Substitutions in a minibinder against a Streptomyces NUDIX domain-containing protein

Target sequence: MTTVGVGVVVRDTEGRVLAGWRVKDPARPCWSLPGGHLEPGESPADAALRELREETGLVGADARPFVMVVDEWQGGTRVTTGVHVRLAAAGQPALTEPEVFARWEWLDDPRDSLFTASEHVLDAWYGRPLSAGAVARHGLGDGDGLDGPGRVDGR

Starting minibinder, 64 residues: MSEEKKVILTVKFDGAKDNKELVEQLKKDIKEAKEKGEKVPKNAEKVVKAVEKAFEKIEEKKKQ

The site on this NUDIX protein centres on a strand running through F66, M68 and V70, with which binder residues 6 to 13 pair through backbone hydrogen bonds. The binder's two helices cover a neighbouring, largely nonpolar target surface that includes V4, P44, M68, V70 and the loop from L38 to G41. A second target loop, around V135, flanks the paired strands. All structures and binding changes here are computed, not measured. The starting design is the first lead.

Mutant 1. The binder receives L9V and I58L. Strand residue L9 pairs with target V70 and touches V135, while I58, in the second helix, lies against target V4, L38, P40 and G41. The pair is predicted to be tolerated, without a gain, and is not kept. V9 preserves the old contacts, and L58 still reaches V4 and L38, suggesting some latitude among aliphatic side chains.

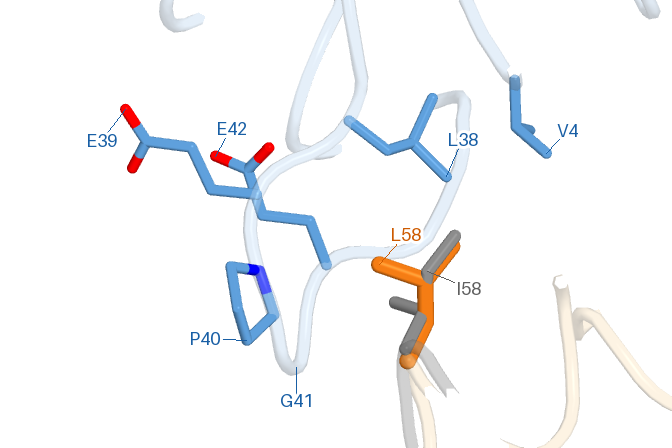
I58L beside target V4, L38, P40 and G41, with the old side chain gray, the new one orange and target residues blue. Each close-up shows one of several predicted models, with close polar atoms joined by dashes; the text follows the consensus of the predictions, so the two can differ.

Mutant 2. V11I is combined with F55L. The backbone of V11 bonds to target M68, and the ring of F55, in the second helix, spans target V4, P44 and M68. This mutant is predicted to bind worse and is set aside. I11 keeps the backbone bond, but L55 reaches only V4. Leucine probably covers this nonpolar patch less well, although V11I may also contribute.

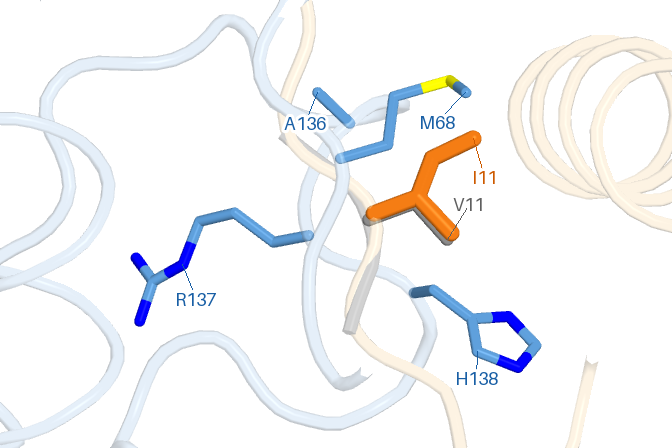
V11I with target M68, A136, R137 and H138.

Mutant 3. K5R and K17I alter two binder loop residues. K5 has no lasting partner on the target, and K17 only grazes target S43. Predicted binding is essentially unchanged, so the current lead stands. R5 forms a salt bridge with target E119, while I17 makes no consistent contact. The new charge pair may be worth little because water competes for both partners.

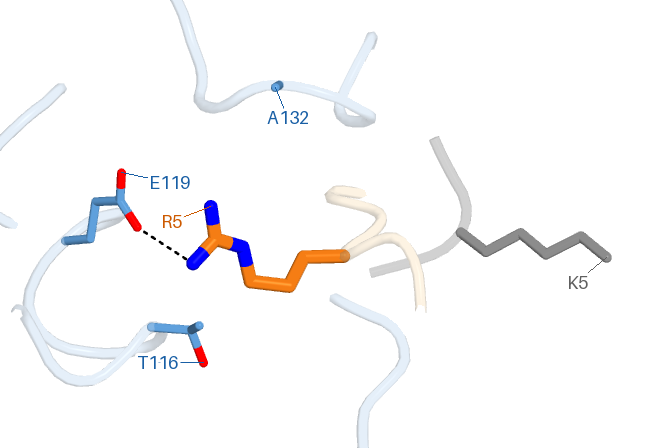
K5R near target T116, E119 and A132, with the old binder superimposed on the new pose.

Mutant 4. I8K comes with F55M. Strand residue I8 pairs with target V70 and rests against D71; F55 covers target V4, P44 and M68. The substitutions are predicted to impair binding severely and are dropped. The binder cannot be placed reliably, so there are no new contacts to interpret. Together with mutant 2, this casts suspicion on losing the aromatic ring, without isolating it.

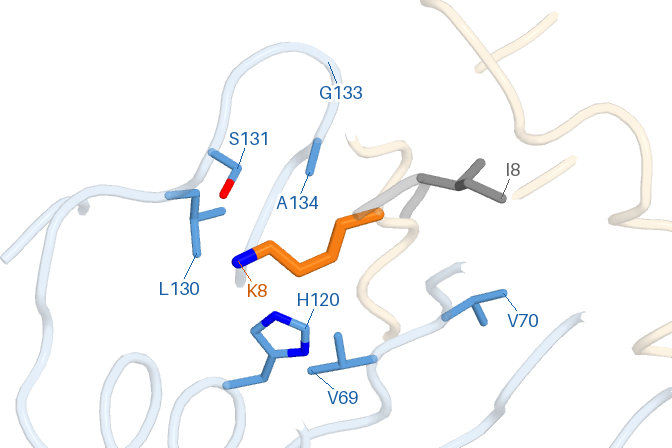
I8K with target V69, V70, H120 and L130.

Mutant 5. The substitutions are K12R and K61Q. From the strand, K12 touches target A124 and L140, while K61, late in the second helix, leans on target P40. The mutant is expected to bind about as well as the current lead and is not adopted. R12 meets target L140 and L146, and Q61 stays on P40, a contact that appears not to need a charge.

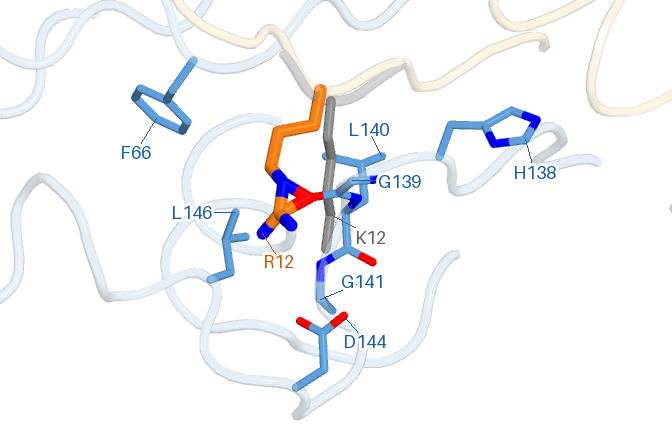
K12R with target F66, H138, L140 and L146.

Mutant 6. N19I and A54T change one residue in each helix. N19 hydrogen-bonds to the backbone of target E42, and A54 sits against target T2. The pair is predicted to be highly damaging and is discarded. No dependable bound arrangement emerges. An isoleucine side chain cannot supply asparagine's hydrogen bond, and beta-branched threonine may crowd T2 or strain the helix; either could account for the loss.

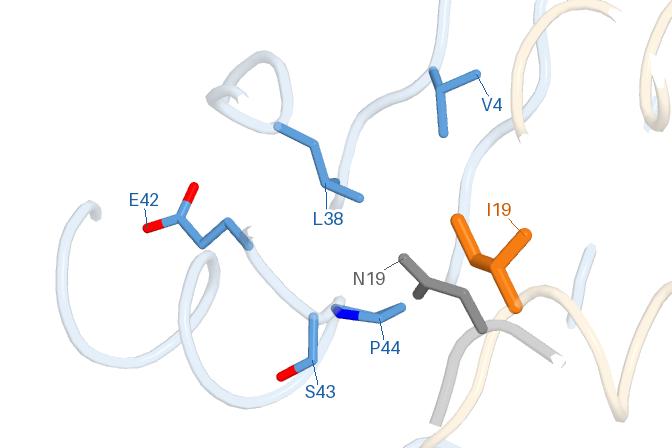
N19I with target L38, E42, S43 and P44.

Mutant 7. I8K returns, now with K12V. I8 contacts target V70 and D71, and K12 reaches target A124 and L140. The combination is predicted to improve binding and becomes the current lead. K8 keeps the backbone pairing, lies along target V70 and E72, and hydrogen-bonds to T77. V12 settles against target V67 and R137, and binder G15 gains a backbone bond to target P65. Longer strand pairing and the new polar contact may both help, though neither substitution can be credited alone. Since lysine can be accommodated at position 8, F55M is the likelier cause of mutant 4's decline.

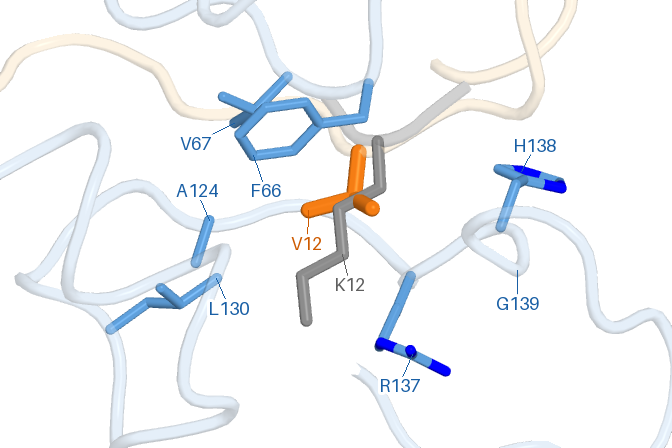
K12V with target V67, A124 and R137.

Mutant 8. K8E is paired with F13N. K8 engages target V70, E72 and T77, while F13, just beyond the binder strand, lies across target P65 through M68. This is expected to be a much weaker binder and is not kept. Its placement on the target is uncertain. Glutamate could be repelled by E72, and asparagine would put a polar group on a nonpolar stretch, but the effects cannot be separated.

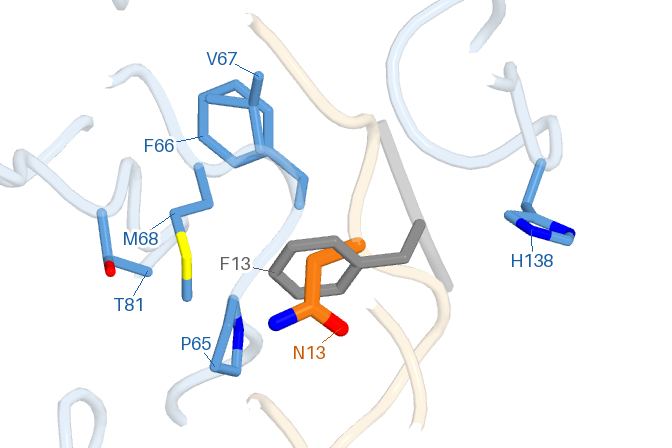
F13N with target P65, F66, V67 and M68.

Mutant 9. L9Y and V12Y put tyrosines on the binder strand, where L9 touches target V70 and V12 touches target V67 and R137. They are predicted to weaken binding, leaving the current lead in place. Y9 keeps its backbone bond but packs against target V135 instead of V70, and Y12 moves to target A124. Binder K8 also loses its bond to T77. The rings may be too bulky to sit close to the target strand.

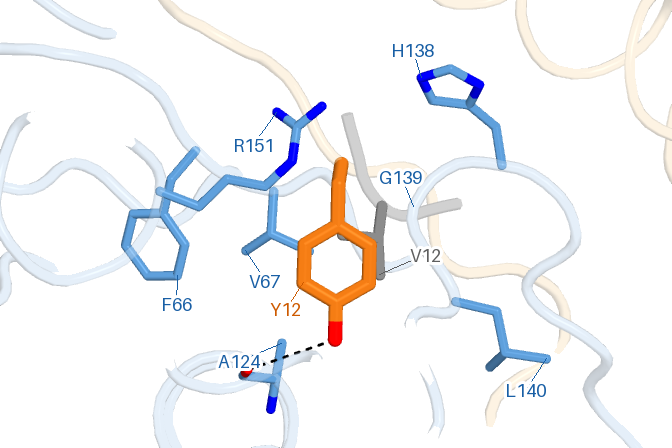
V12Y with target V67, A124, H138 and L140.

Mutant 10. V11L and L26W enlarge two residues near target M68. V11 pairs with its backbone and touches target V135, while L26 meets M68 from the first helix. The mutant is predicted to bind far worse and is dropped. W26 additionally reaches target V70, but L11 leaves V135, and the bond from binder G15 to target P65 disappears. Crowding between the binder's helix and strand is a plausible cause.

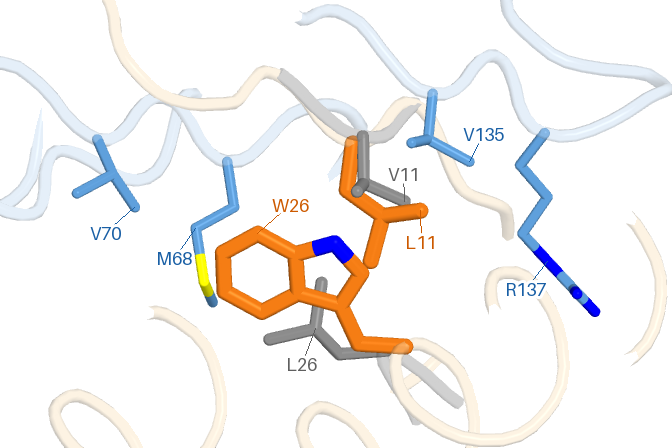
V11L and L26W with target M68, V70, V135 and R137.

Mutant 11. L9I and T10S change adjacent strand residues. L9 lies on target V70; T10 touches target A134 and bonds to the backbone of V135. The pair is predicted to impair binding and is set aside. I9 keeps only its backbone bond, and S10 pairs with target A136 instead. The binder shifts, losing the bonds from its K6 to target E72 and its K8 to target T77. Even conservative changes here seem able to disturb the strand's seating.

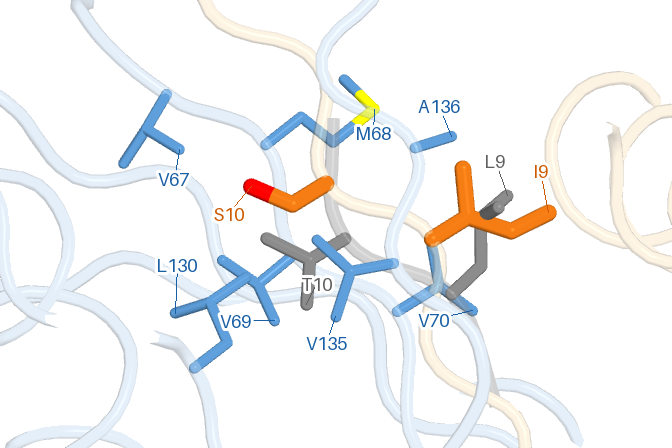
T10S and L9I with target V70, V135 and A136.

Mutant 12. K5D accompanies F13I. K5 only skims target E119 and H120, whereas F13 covers target P65 through M68. The substitutions are predicted to strengthen binding, and both enter the current lead. D5 has no regular partner. I13 gives up M68 but retains P65, F66, V67 and the backbone bond to F66. Isoleucine may suit the extended backbone here, but the contacts do not explain the gain.

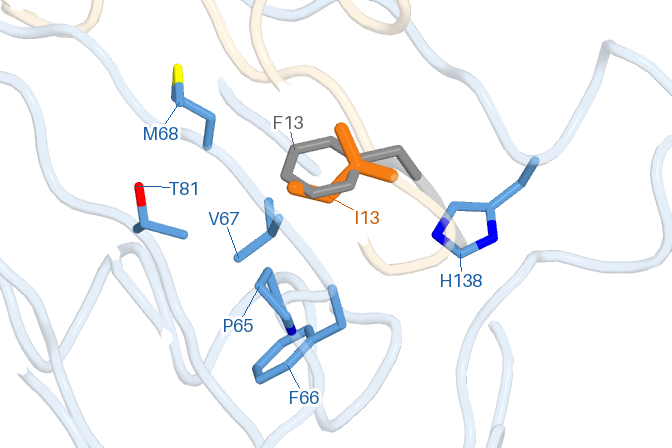
F13I with target P65, F66, V67 and M68.

Mutant 13. A33L and K36E in the first helix join K61Y in the second. A33 brushes target V135, K36 has no persistent contact, and K61 rests on target P40. Together they are predicted to weaken binding greatly, and none is kept. L33 presses on V135, E36 remains unengaged and Y61 stays on P40. The binder moves, and despite some new contacts, its K6 loses the bond to target E72 and its V7 leaves target V69 and H120. The larger L33 may displace it, though this is not isolated.

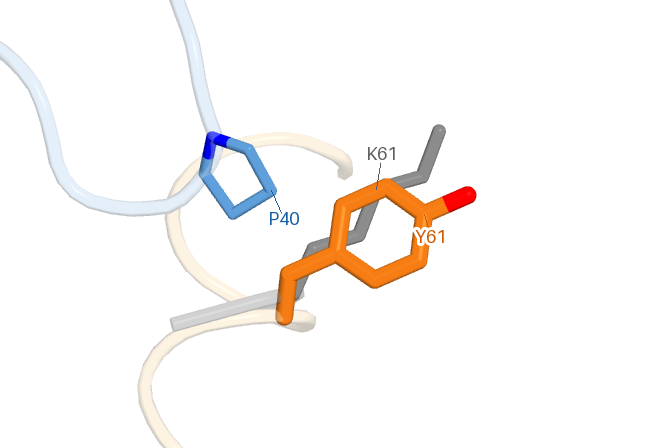
K61Y beside target P40.

Mutant 14. L9G and V47L alter two residues that meet target V70, one from the strand and one from the second helix. The mutant is expected to be a far weaker binder, so the current lead stays. No credible binding geometry is found. Glycine removes a packing side chain and makes the strand more flexible, and the longer leucine at 47 probably cannot compensate or may itself fit poorly.

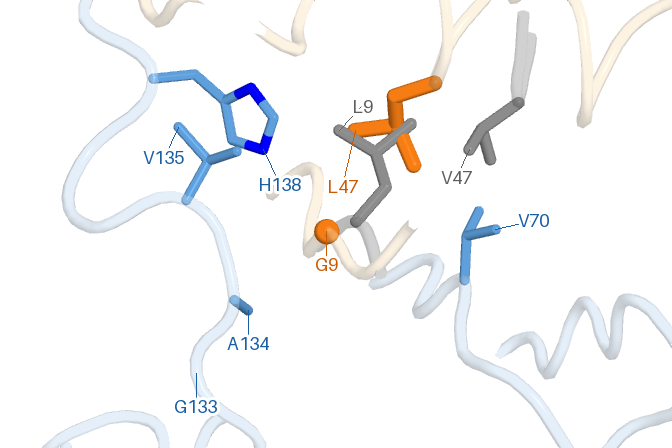
L9G and V47L with target V70, G133, A134 and V135.

Mutant 15. V12E on the strand is combined with D29R and I30V in the first helix. V12 contacts target R137 and H138, D29 contacts R137, and I30 contacts target V135. The set is predicted to be advantageous and becomes the current lead. All three new residues touch the target only lightly: E12 near F66, V67 and A136 through H138, and R29 and V30 near V135. Glutamate might benefit from the positive charge of R137, but no salt bridge appears, and the contacts leave the gain unexplained.

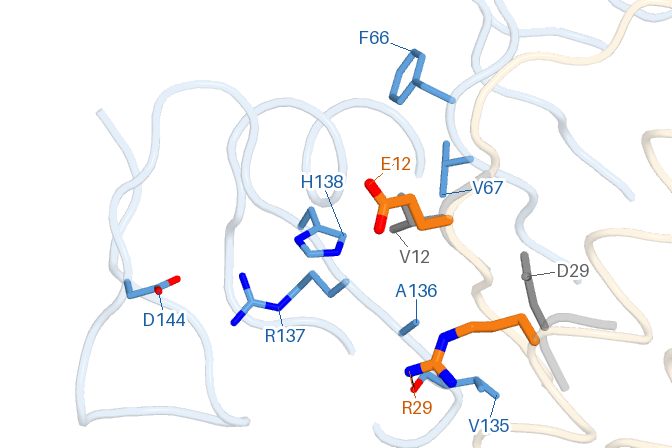
V12E and D29R with target V67, V135, R137 and H138.

Mutant 16. The substitutions are V7L, A44V and K61Q. Loop residue V7 sits against target V69, H120 and S131; in the second helix, A44 has no stable target partner and K61 touches target P40. They are predicted to be tolerated with no net change and are not adopted. L7 makes only glancing contacts, V44 stays unengaged and Q61 keeps P40. Binder T10 loses its hold on the V135 loop, while binder A54 regains target T2, a contact lost in mutant 15. Why the losses cost so little is unclear.

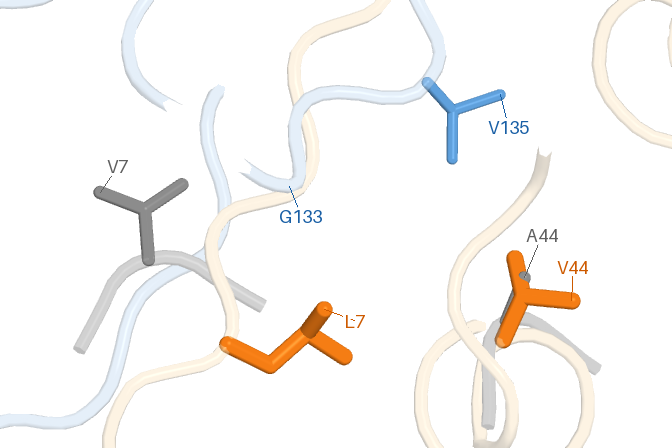
V7L and A44V with target G133 and V135, the old binder overlaid on the new pose.

The best design overall is mutant 15, which is predicted to bind far better than the start. It carries K5D, I8K, K12E (by way of valine), F13I, D29R and I30V, and its interface is modelled with confidence.

Final sequence: MSEEDKVKLTVEIDGAKDNKELVEQLKKRVKEAKEKGEKVPKNAEKVVKAVEKAFEKIEEKKKQ

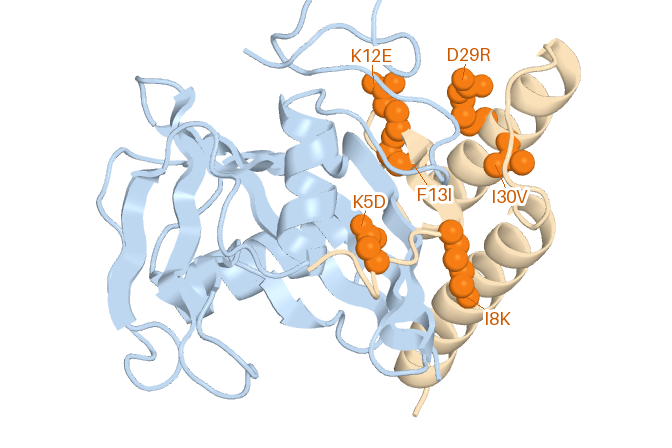
The final complex, with the target pale blue, the binder pale orange and side chains that differ from the start as orange spheres.

Against this target, the predictions favor a binder whose residues 6 to 15 pair along target P65 to E72, with T10 bonding to the V135 loop alongside. They favor modest aliphatic side chains at binder positions 9, 11 and 13, ideally leucine, valine and isoleucine among those tried. Lysine at 8 suits the polar end of the site, where in the final model it bonds to target T77 and forms a salt bridge with E72. At the other end, binder D14 forms a salt bridge with target R64.

From the helices, they favor nonpolar cover of target M68 and V70 by L22, L26, V47 and V51, an aromatic F55 over target V4 and P44, isoleucine or leucine at 58, and N19 to bond with the backbone of target E42. Binder positions 5 and 12 accept varied side chains, and 61 accepts glutamine.

Because substitutions come in groups, the warnings are inferences. The predictions disfavor removing the ring at 55 or the hydrogen bond at 19, placing glycine, tyrosine or isoleucine at 9, combining an acid at 8 with a polar residue at 13, and adding bulk at 11, 26 or 33, where it may unseat the paired strand.